# Mutations in an antibody Fv against a zinc finger CHCC-type domain-containing protein

Target sequence: MTQAIIELLAKDLNPQGGVFCPSPKADMKIWNTHPKVYLDVAHTGEAKCPYCGTVYRLKAGEVVRAGH

Starting Fv: VH: QVQLVQSGAEVKKPGSSVKVSCKASGYTFTDYYISWVRQAPGQGLEYLGIISPYLDYANYNEKFKGRVTITADKSTSTAYMELSSLRSEDTAVYYCAREGSYYDDDGYGMTVWGQGTMVTVSS VL: DVVMTQSPLSLPVTLGQPASISCRSSQSVDDDDGDSYLYWFQQRPGQSPRRLIYEATNRDSGVPDRFSGSGSGTDFTLKISRVEAEDVGVYYCMQDLYRPVTFGQGTKLEIK

The two are predicted to dock like this:
């Protein structure tokens, strides 16, 4: 299993505190192509894609406003 | 011709487990995700989880976490769903479905479905 | 979980007349590019579900052009311009942008 970890700044999150996978910058291969899926990062500081297993994690020290 | 063929109907007692197979043909098995969905008699559809056969990586609906296991065997092009600690409310038809690929102009979503496997849980 | 609410749940229709099925989601199922992750399935009596519409508006290959999907955000519609006998069955909407994947309750289409 290939597991990528993408570190995020608070500004990389949308206003609701999440991101989409795959990333717009991802070089997708046929074996890891999948539909876009929403990942809630702000709640616990990280989320794992249900398709490809990519982990999106807030970099240490980043602060996200509560409210979403 | 793309096809998913599931194992036959099962009658189980409460507390036991069931393992349903889903054999794929007509395409490259490892290029596509397989989802599992169930339908209780006269009821709607309920998502169980998904597997990447290439990555051998499964993700589950939290409602079933701890009871459902989804696996794939690349050598036989077969996905499996196992549900443990069965209860009467687990009586349903269980479907496997293939996700559309990024390569397909037909888009994503559950494009090809198996014929369904009836699982009856009764005392 | 994203709740998908269909109306009506029962839809008796006269042959040759139009039919319309609504699906509403408890939150937007559009991604950041505005693409809707909303799907329509048909389940004929005794059969597996069949995809009719993907990404809200796109008709699947082999689906008659009397079927159309519309909507965005939280409000979606499946229309059948002229109902035929073969259209009898249950219709489901589904979203897969958020986990878990969720379906509407189903709309049973019957011929009067």
């Amino acid at each position: 299993m290939t597991q990528a970890i993408i570190e995020l700044l608070a500004k990389d999150l949308n206003p609701q505190g999440g991101v989409f996978c795959p990333s717009p910058k991802a070089d997708m291969k046929i074996w890891n192509t999948h539909p876009k899926v929403y990942l809630d990062v702000a709640h616990t500081g990280e989320a794992k894609c249900p398709y490809c297993g990519t982990v999106y994690r807030l970099k240490a020290g980043e602060v996200v406003r509560a409210g979403h | 011709q793309v096809q998913l063929v599931q194992s036959g109907a099962e009658v189980k007692k409460p507390g036991s487990s069931v393992k349903v197979s889903c054999k794929a043909s007509g395409y490259t098995f490892t290029d596509y995700y397989i989802s599992w969905v169930r339908q209780a008699p006269g009821q709607g559809l309920e998502y169980l989880g998904i597997i990447s056969p290439y990555l051998d990586y499964a993700n589950y609906n939290e409602k079933f976490k701890g009871r459902v296991t989804i696996t794939a065997d690349k050598s036989t092009s077969t996905a499996y769903m196992e549900l443990s600690s069965l209860r009467s409310e687990d009586t349903a038809v269980y479907y496997c479905a293939r996700e559309g690929s990024y390569y397909d102009d037909d888009g994503y979503g559950m494009t090809v479905w198996g014929q369904g496997t009836m699982v009856t849980v009764s005392s | 979980d994203v709740v998908m609410t269909q109306s009506p749940l029962s839809l008796p229709v006269t042959l040759g007349q139009p039919a319309s099925i609504s699906c509403r989601s408890s939150q937007s199922v559009d991604d950041d590019d505005g693409d809707s992750y909303l799907y329509w399935f048909q389940q004929r009596p005794g059969q597996s579900p069949r995809r009719l519409i993907y990404e809200a508006t796109n008709r699947d290959s082999g689906v008659p052009d009397r079927f159309s999907g519309s909507g965005s955000g939280t409000d979606f519609t499946l229309k059948i311009s002229r109902v035929e006998a073969e259209d009898v069955g249950v219709y489901y909407c589904m979203q897969d942008l958020y986990r878990p994947v969720t379906f509407g309750q189903g709309t049973k289409l019957e011929i009067k």

The target is a zinc finger CHCC-type domain-containing protein, or one domain of it. The site spans the loop from M28 to K36, strand residues F20, V37 and Y38, and the segment from K48 to G53. Binder residues carry H: or L: for the heavy or light chain, target residues have no prefix, and numbering is sequential along each chain. All structures and outcomes are computed rather than measured in an assay.

## Round 1: L:Y98M

In the starting design, L:Y98 of CDR-L3 rests against Y38. Methionine is predicted to leave binding about the same, so the start remains the running best. L:M98 also reaches Y38, suggesting that this contact needs no ring.

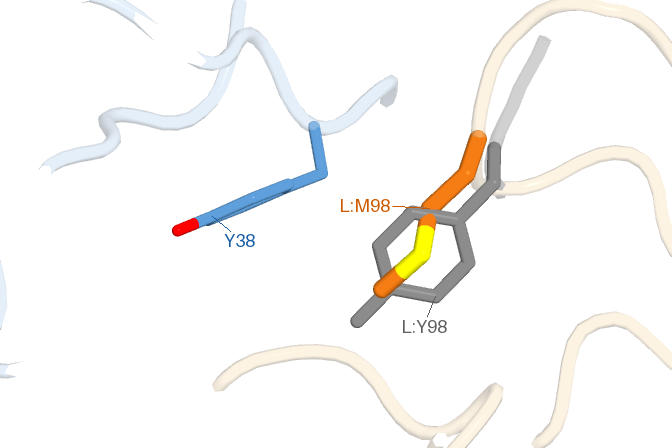
L:Y98M beside Y38, with the old side chain gray, the new one orange and the target blue. The close-ups each come from a single predicted structure, whose polar contacts are dashed; the text counts only contacts that most of the models share.

## Round 2: H:Y33V/H:Y57D/L:R99V

H:Y33 touches H34 and Y51, H:Y57 lies along the K48–G53 segment, and L:R99 meets P50 and hydrogen-bonds to Y51. The variant is predicted to bind worse. Its placement is uncertain, but shortening these neighbours of Y51 may leave that ring poorly covered.

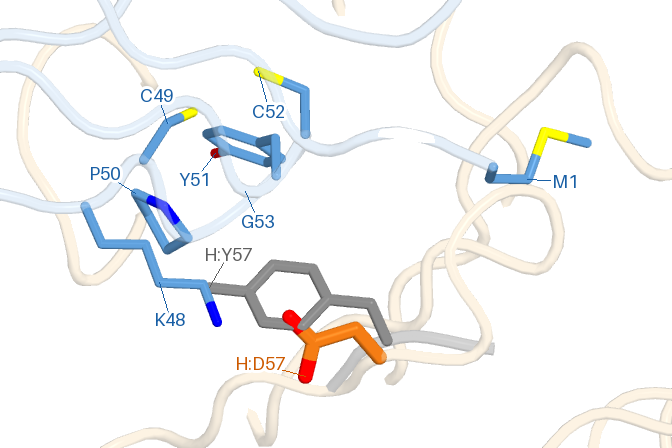
H:Y57D with M1 and the K48–G53 segment.

## Round 3: L:D32Y/L:Y98F/L:R99Y

L:D32 touches F20 and forms a salt bridge with K36, L:Y98 contacts Y38, and L:R99 meets P50 and Y51. Together the mutations are predicted to strengthen binding, giving a new running best.

L:Y32 gives up the salt bridge and lies against F20 and P24. L:F98 keeps Y38, and L:Y99 covers P50 and Y51 without arginine's hydrogen bond. Elsewhere, CDR-H3 gains M28, while H:Y57 loses M1, C49 and P50. Tyrosine plausibly suits these proline and aromatic surfaces, though no single mutation can be credited.

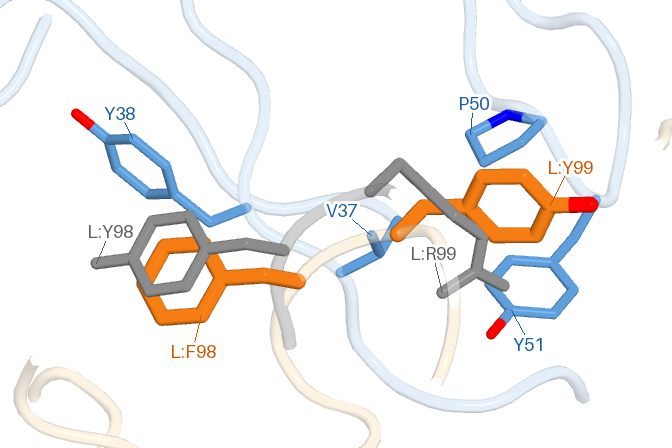
L:R99Y/L:Y98F with V37, Y38, P50 and Y51.

## Round 4: H:D31F/H:Y102N/L:D31E

H:D31 grazes I30 and T33, H:Y102 contacts M28 and T33, and L:D31 touches F20 and pairs with K36. A weaker binder is expected. L:E31 preserves the salt bridge and H:F31 reaches I30 and W31, but H:N102 disengages, and H:Y33, H:Y54 and H:L55 lose contacts with I30 or W31. The added ring may be displacing its neighbours.

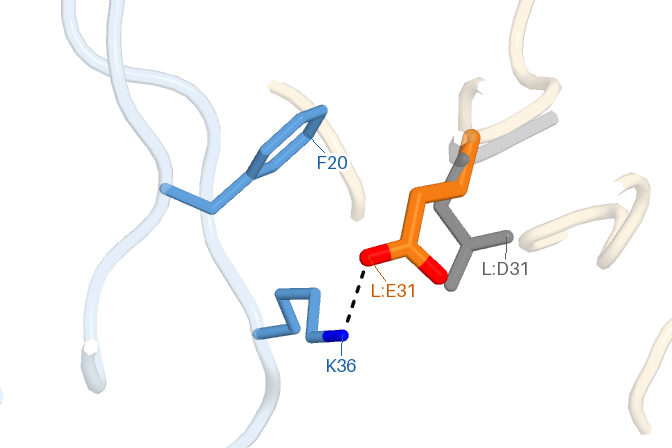
L:D31E with F20 and K36.

## Round 5: H:S52H/L:D31E/L:F98R

H:S52 sits at the edge of Y51, L:D31 meets F20 and K36, and L:F98 leans on Y38. This set is predicted to diminish binding sharply. No reliable complex emerges; histidine might crowd Y51, or arginine might suit Y38 poorly.

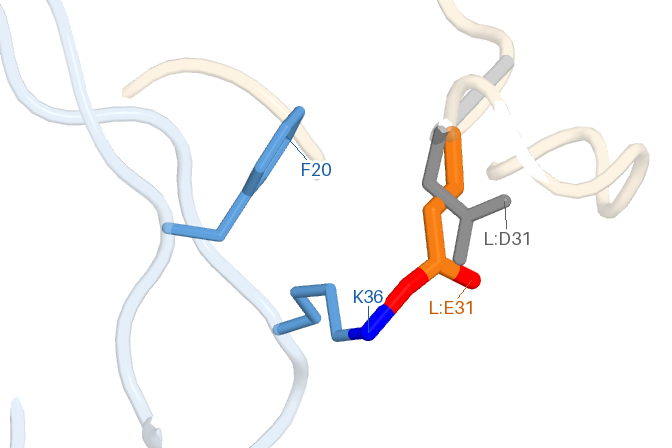
L:D31E beside F20 and K36.

## Round 6: L:Y99M

L:Y99 covers P50 and Y51. Methionine here is predicted to weaken binding. It touches the same residues, but L:D31 loses F20 and L:Y37 loses its hydrogen bond to K36, among other shifts. A flat ring probably seats the Fv better than a flexible chain does.

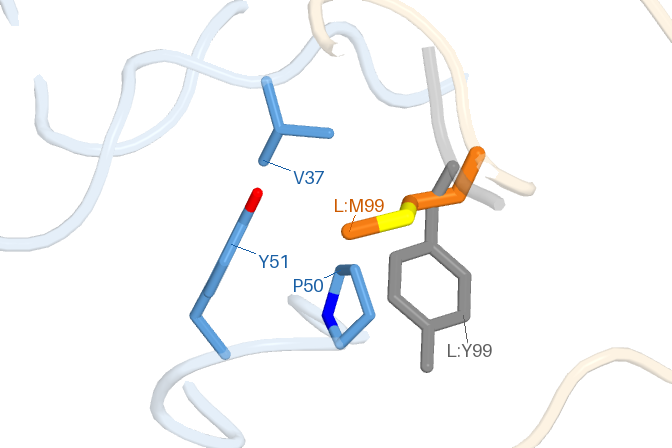
L:Y99M with V37, P50 and Y51.

## Round 7: H:Y54M/H:Y108M/L:L97F

H:Y54 contacts I30 and W31, H:Y108 spans T33 to P35, and L:L97 touches F20 while pairing backbone to backbone with Y38. The variant is expected to be a much weaker binder. Its position is unresolved, but methionine cannot reproduce a tyrosine's ring or hydroxyl, and phenylalanine may be too large beside F20.

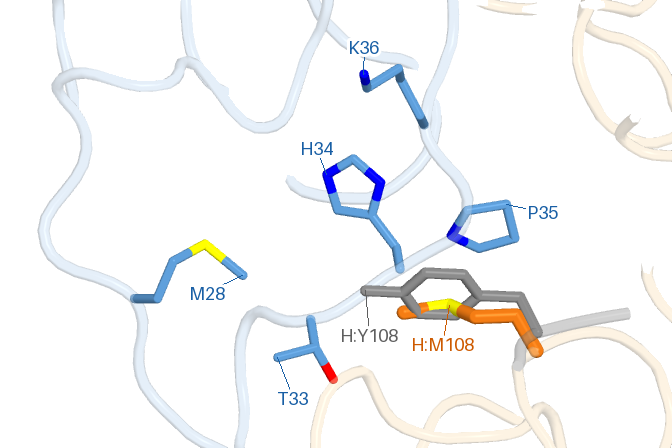
H:Y108M with M28 and T33 to K36.

## Round 8: H:Y33L/H:I50L/H:Y102R

H:Y33 hydrogen-bonds to the W31 backbone and touches T33, H34 and Y51; H:I50 meets Y51, and H:Y102 meets M28 and T33. Binding is predicted to weaken greatly, with no dependable arrangement of the complex. One possible cause is that leucine lacks the reach and hydroxyl of H:Y33.

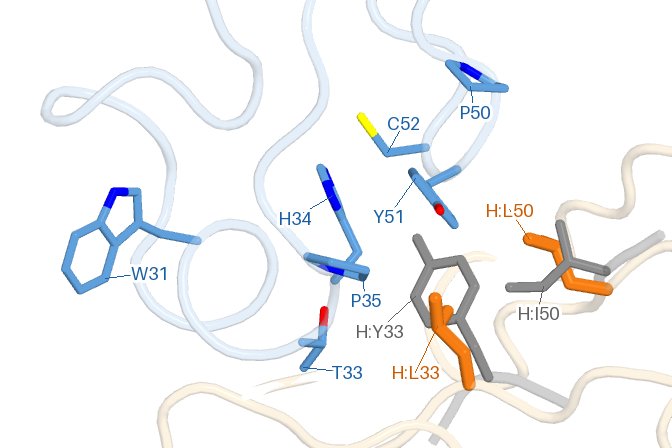
H:Y33L/H:I50L with residues including W31, T33, H34 and Y51.

## Round 9: H:D31Y/H:L55E/L:D31W

H:D31 brushes I30 and T33, H:L55 rests on W31 and C52, and L:D31 pairs with K36 beside F20. This design is predicted to bind far worse and cannot be placed with confidence. Putting charge on a nonpolar patch and removing the partner of K36 could both contribute.

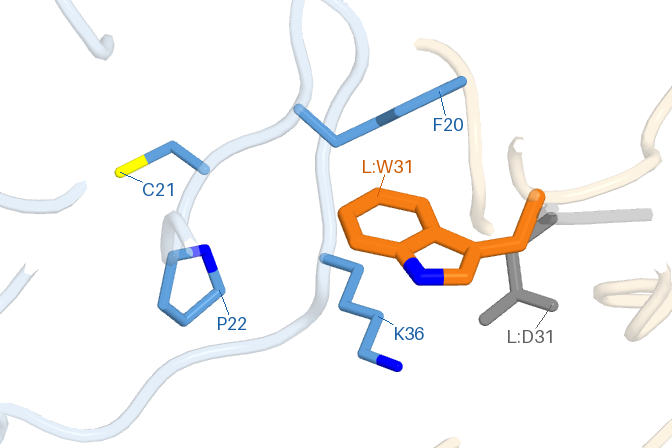
L:D31W with F20, C21, P22 and K36.

## Round 10: H:Y102E/L:Y32D/L:Y99E

H:Y102 touches M28 and T33, L:Y32 touches F20 and P24, and L:Y99 touches P50 and Y51. The acidic replacements are predicted to diminish binding severely. The new contacts are uncertain, but carboxylates are costly to remove from water and probably suit these largely nonpolar surfaces poorly.

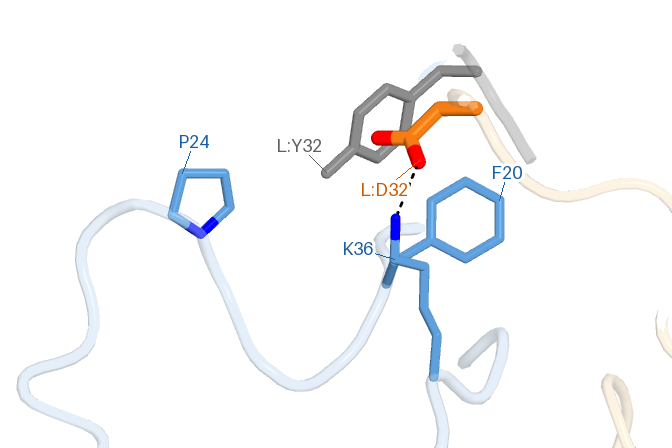
L:Y32D with F20, P24 and K36.

## Round 11: H:Y103W/L:D31V/L:F98V

H:Y103 contacts M28 and T33 and hydrogen-bonds to the M28 backbone, L:D31 pairs with K36, and L:F98 meets Y38. The result is expected to be a weaker binder. H:W103 keeps only T33, L:V31 touches F20 and K36 without a salt bridge, and L:V98 appears too short to reach Y38. Any of these losses could matter.

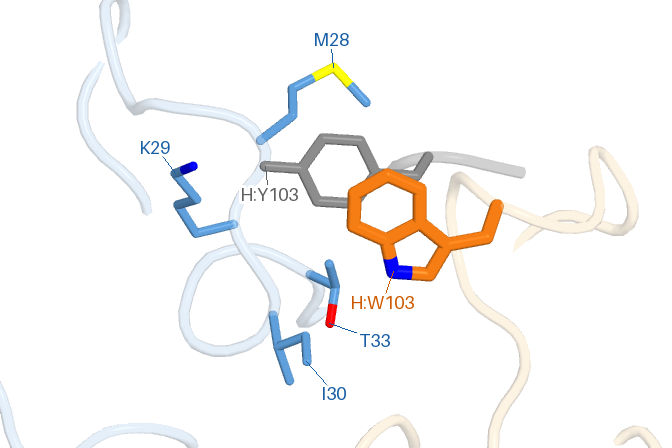
H:Y103W with M28, K29, I30 and T33.

## Round 12: H:G100I/H:Y102N/H:Y103F

H:G100 lies just within reach of T33, and both tyrosines contact M28 and T33. These CDR-H3 mutations are predicted to weaken binding greatly. H:F103 retains the packing but not the hydrogen bond to M28, and neither H:I100 nor H:N102 holds a stable contact. Replacing glycine may also restrict the loop's shape.

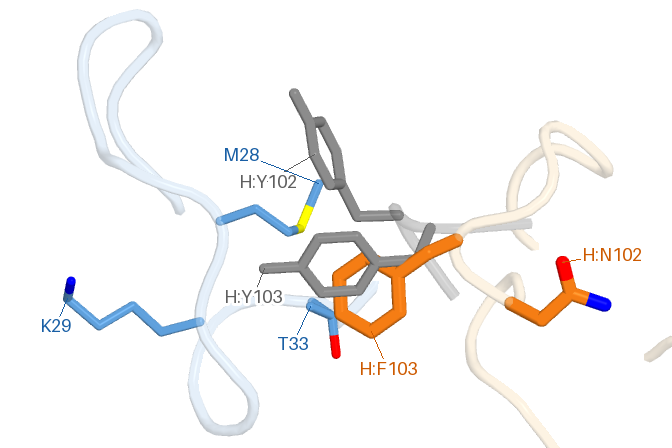
H:Y103F/H:Y102N with M28, K29 and T33.

## Round 13: L:Y37L

L:Y37 in CDR-L1 lies against K36 and hydrogen-bonds to it. Leucine is predicted to boost binding and joins the running best. It keeps the packing without the hydrogen bond, while L:Y32 gains K36 and L:L97 gains V37 and Y38. The smaller side chain may let the neighbouring loops settle closer, outweighing the lost bond.

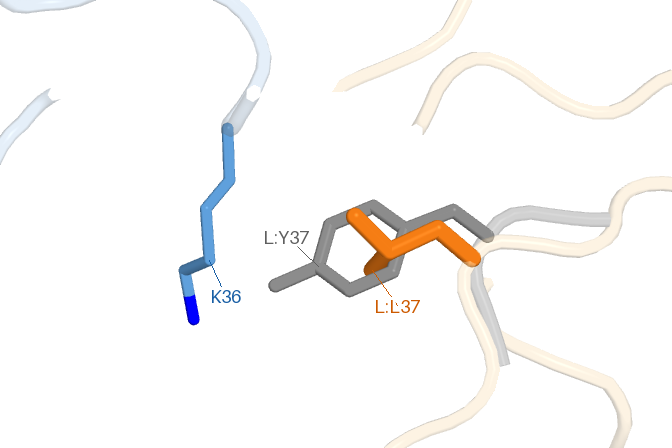
L:Y37L beside K36.

## Round 14: H:Y57W/H:Y102N/H:Y108G

H:Y57 covers Y51 to G53, H:Y102 meets M28 and T33, and H:Y108 spans T33 to P35, hydrogen-bonding to the H34 backbone. A far weaker binder is expected. H:W57 adds K48 and P50, and H:N102 bonds to the H34 backbone, but H:G108 makes no lasting contact. The gains probably cannot offset losing the H:Y108 side chain.

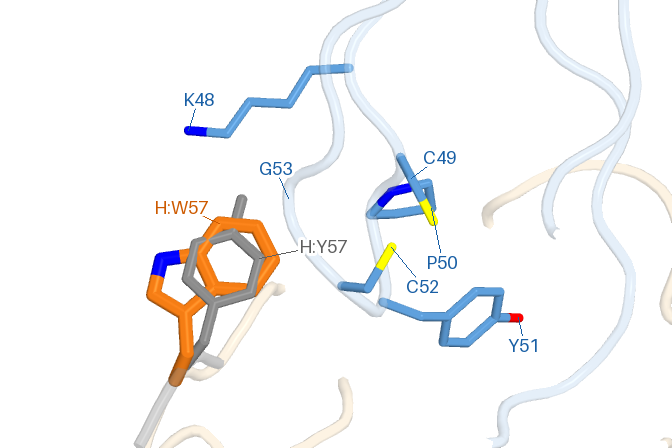
H:Y57W along the K48–G53 segment.

## Round 15: H:Y102V/H:Y108L/L:Y32K

H:Y102 and H:Y108 together hold M28 and T33 to P35, while L:Y32 contacts F20, P24 and K36. The variant is predicted to bind much worse, and its orientation is unclear. Lost aromatic packing and repulsion between L:K32 and K36 are plausible causes.

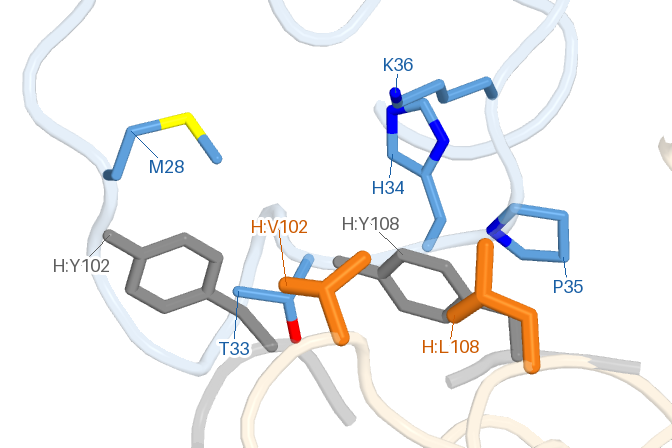
H:Y108L/H:Y102V with M28 and T33 to K36.

## Round 16: H:S52T/H:N59D/L:L37I

H:S52 grazes Y51, H:N59 hydrogen-bonds to the P50 backbone, and L:L37 touches K36. Although conservative, the mutations are predicted to diminish binding sharply, leaving no trustworthy complex. Aspartate cannot donate asparagine's hydrogen bond, and the β-branched replacements may fit poorly.

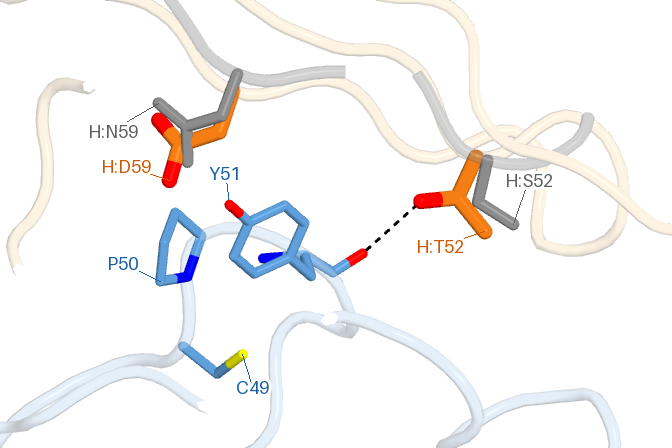
H:N59D/H:S52T with C49, P50 and Y51.

## Round 17: L:D60A/L:L97I/L:V101P

L:D60 has no consistent target contact, L:L97 touches F20, V37 and Y38, and L:V101 skims Y51. This combination is expected to be a stronger binder and becomes the running best.

L:I97 keeps F20 and the backbone bond to Y38 but no longer packs against V37 or Y38. L:A60 and L:P101 stay peripheral. Elsewhere, H:Y57 gains K48 and H:Y108 gains a hydrogen bond to T33. The local contacts do not explain the improvement, though proline may stiffen CDR-L3.

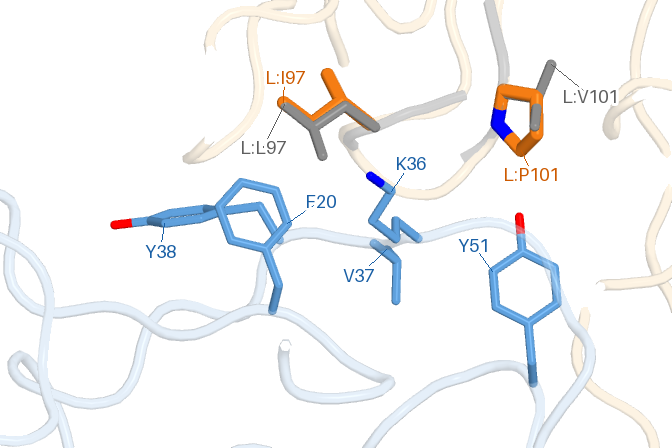
L:L97I/L:V101P with F20, K36, V37, Y38 and Y51.

## Round 18: H:Y102H

H:Y102 rests on M28 and bonds to T33 through its own backbone. Predicted binding is essentially unchanged with histidine, so the running best keeps tyrosine. H:H102 preserves both interactions, suggesting that a smaller ring suffices.

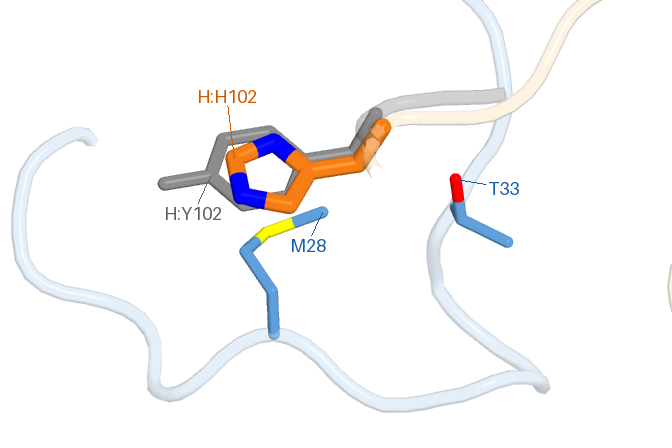
H:Y102H with M28 and T33.

## The resulting design

The overall best comes from round 17 and carries L:D32Y/L:Y37L/L:D60A/L:L97I/L:Y98F/L:R99Y/L:V101P, with the heavy chain unchanged. Its interface is confidently modelled, and it is predicted to bind far better than the start.

Final Fv: VH: QVQLVQSGAEVKKPGSSVKVSCKASGYTFTDYYISWVRQAPGQGLEYLGIISPYLDYANYNEKFKGRVTITADKSTSTAYMELSSLRSEDTAVYYCAREGSYYDDDGYGMTVWGQGTMVTVSS VL: DVVMTQSPLSLPVTLGQPASISCRSSQSVDDYDGDSLLYWFQQRPGQSPRRLIYEATNRASGVPDRFSGSGSGTDFTLKISRVEAEDVGVYYCMQDIFYPPTFGQGTKLEIK

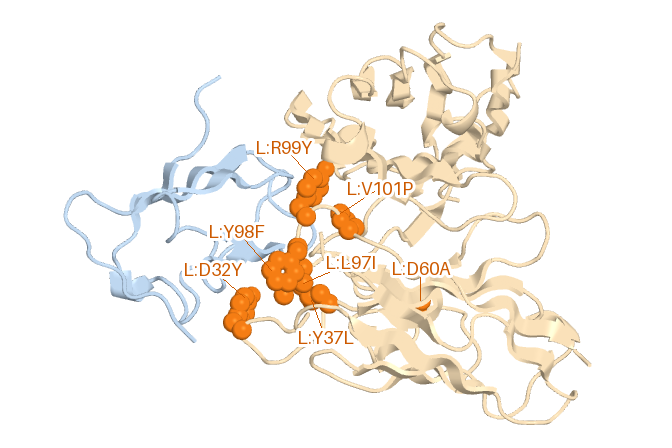
The whole final complex, with the target pale blue, the binder pale orange and side chains that differ from the start as orange spheres.

## What the target wants from a binder

The predictions favor aromatic and nonpolar packing supported by specific polar contacts. The clearest evidence comes from single mutations: L:Y99 is preferred to methionine at P50 and Y51, and L:L37 to tyrosine at K36. L:98 tolerates methionine and H:102 tolerates histidine.

Combined mutations give less certain guidance. They favor L:Y32 over F20 and P24, an acidic L:31 facing K36, and an aliphatic L:97 whose backbone pairs with Y38. In the heavy chain, they favor keeping tyrosines H:Y33, H:Y103 and H:Y108, which both pack against the M28–K36 loop and hydrogen-bond to its backbone. H:Y54 and H:L55 cover W31, H:Y57 covers Y51 to G53, and the H:N59 amide bonds to P50.

The predictions disfavor combinations that put acids against W31 or the P50–G53 stretch, strip rings from CDR-H3, or enlarge H:S52 or H:G100.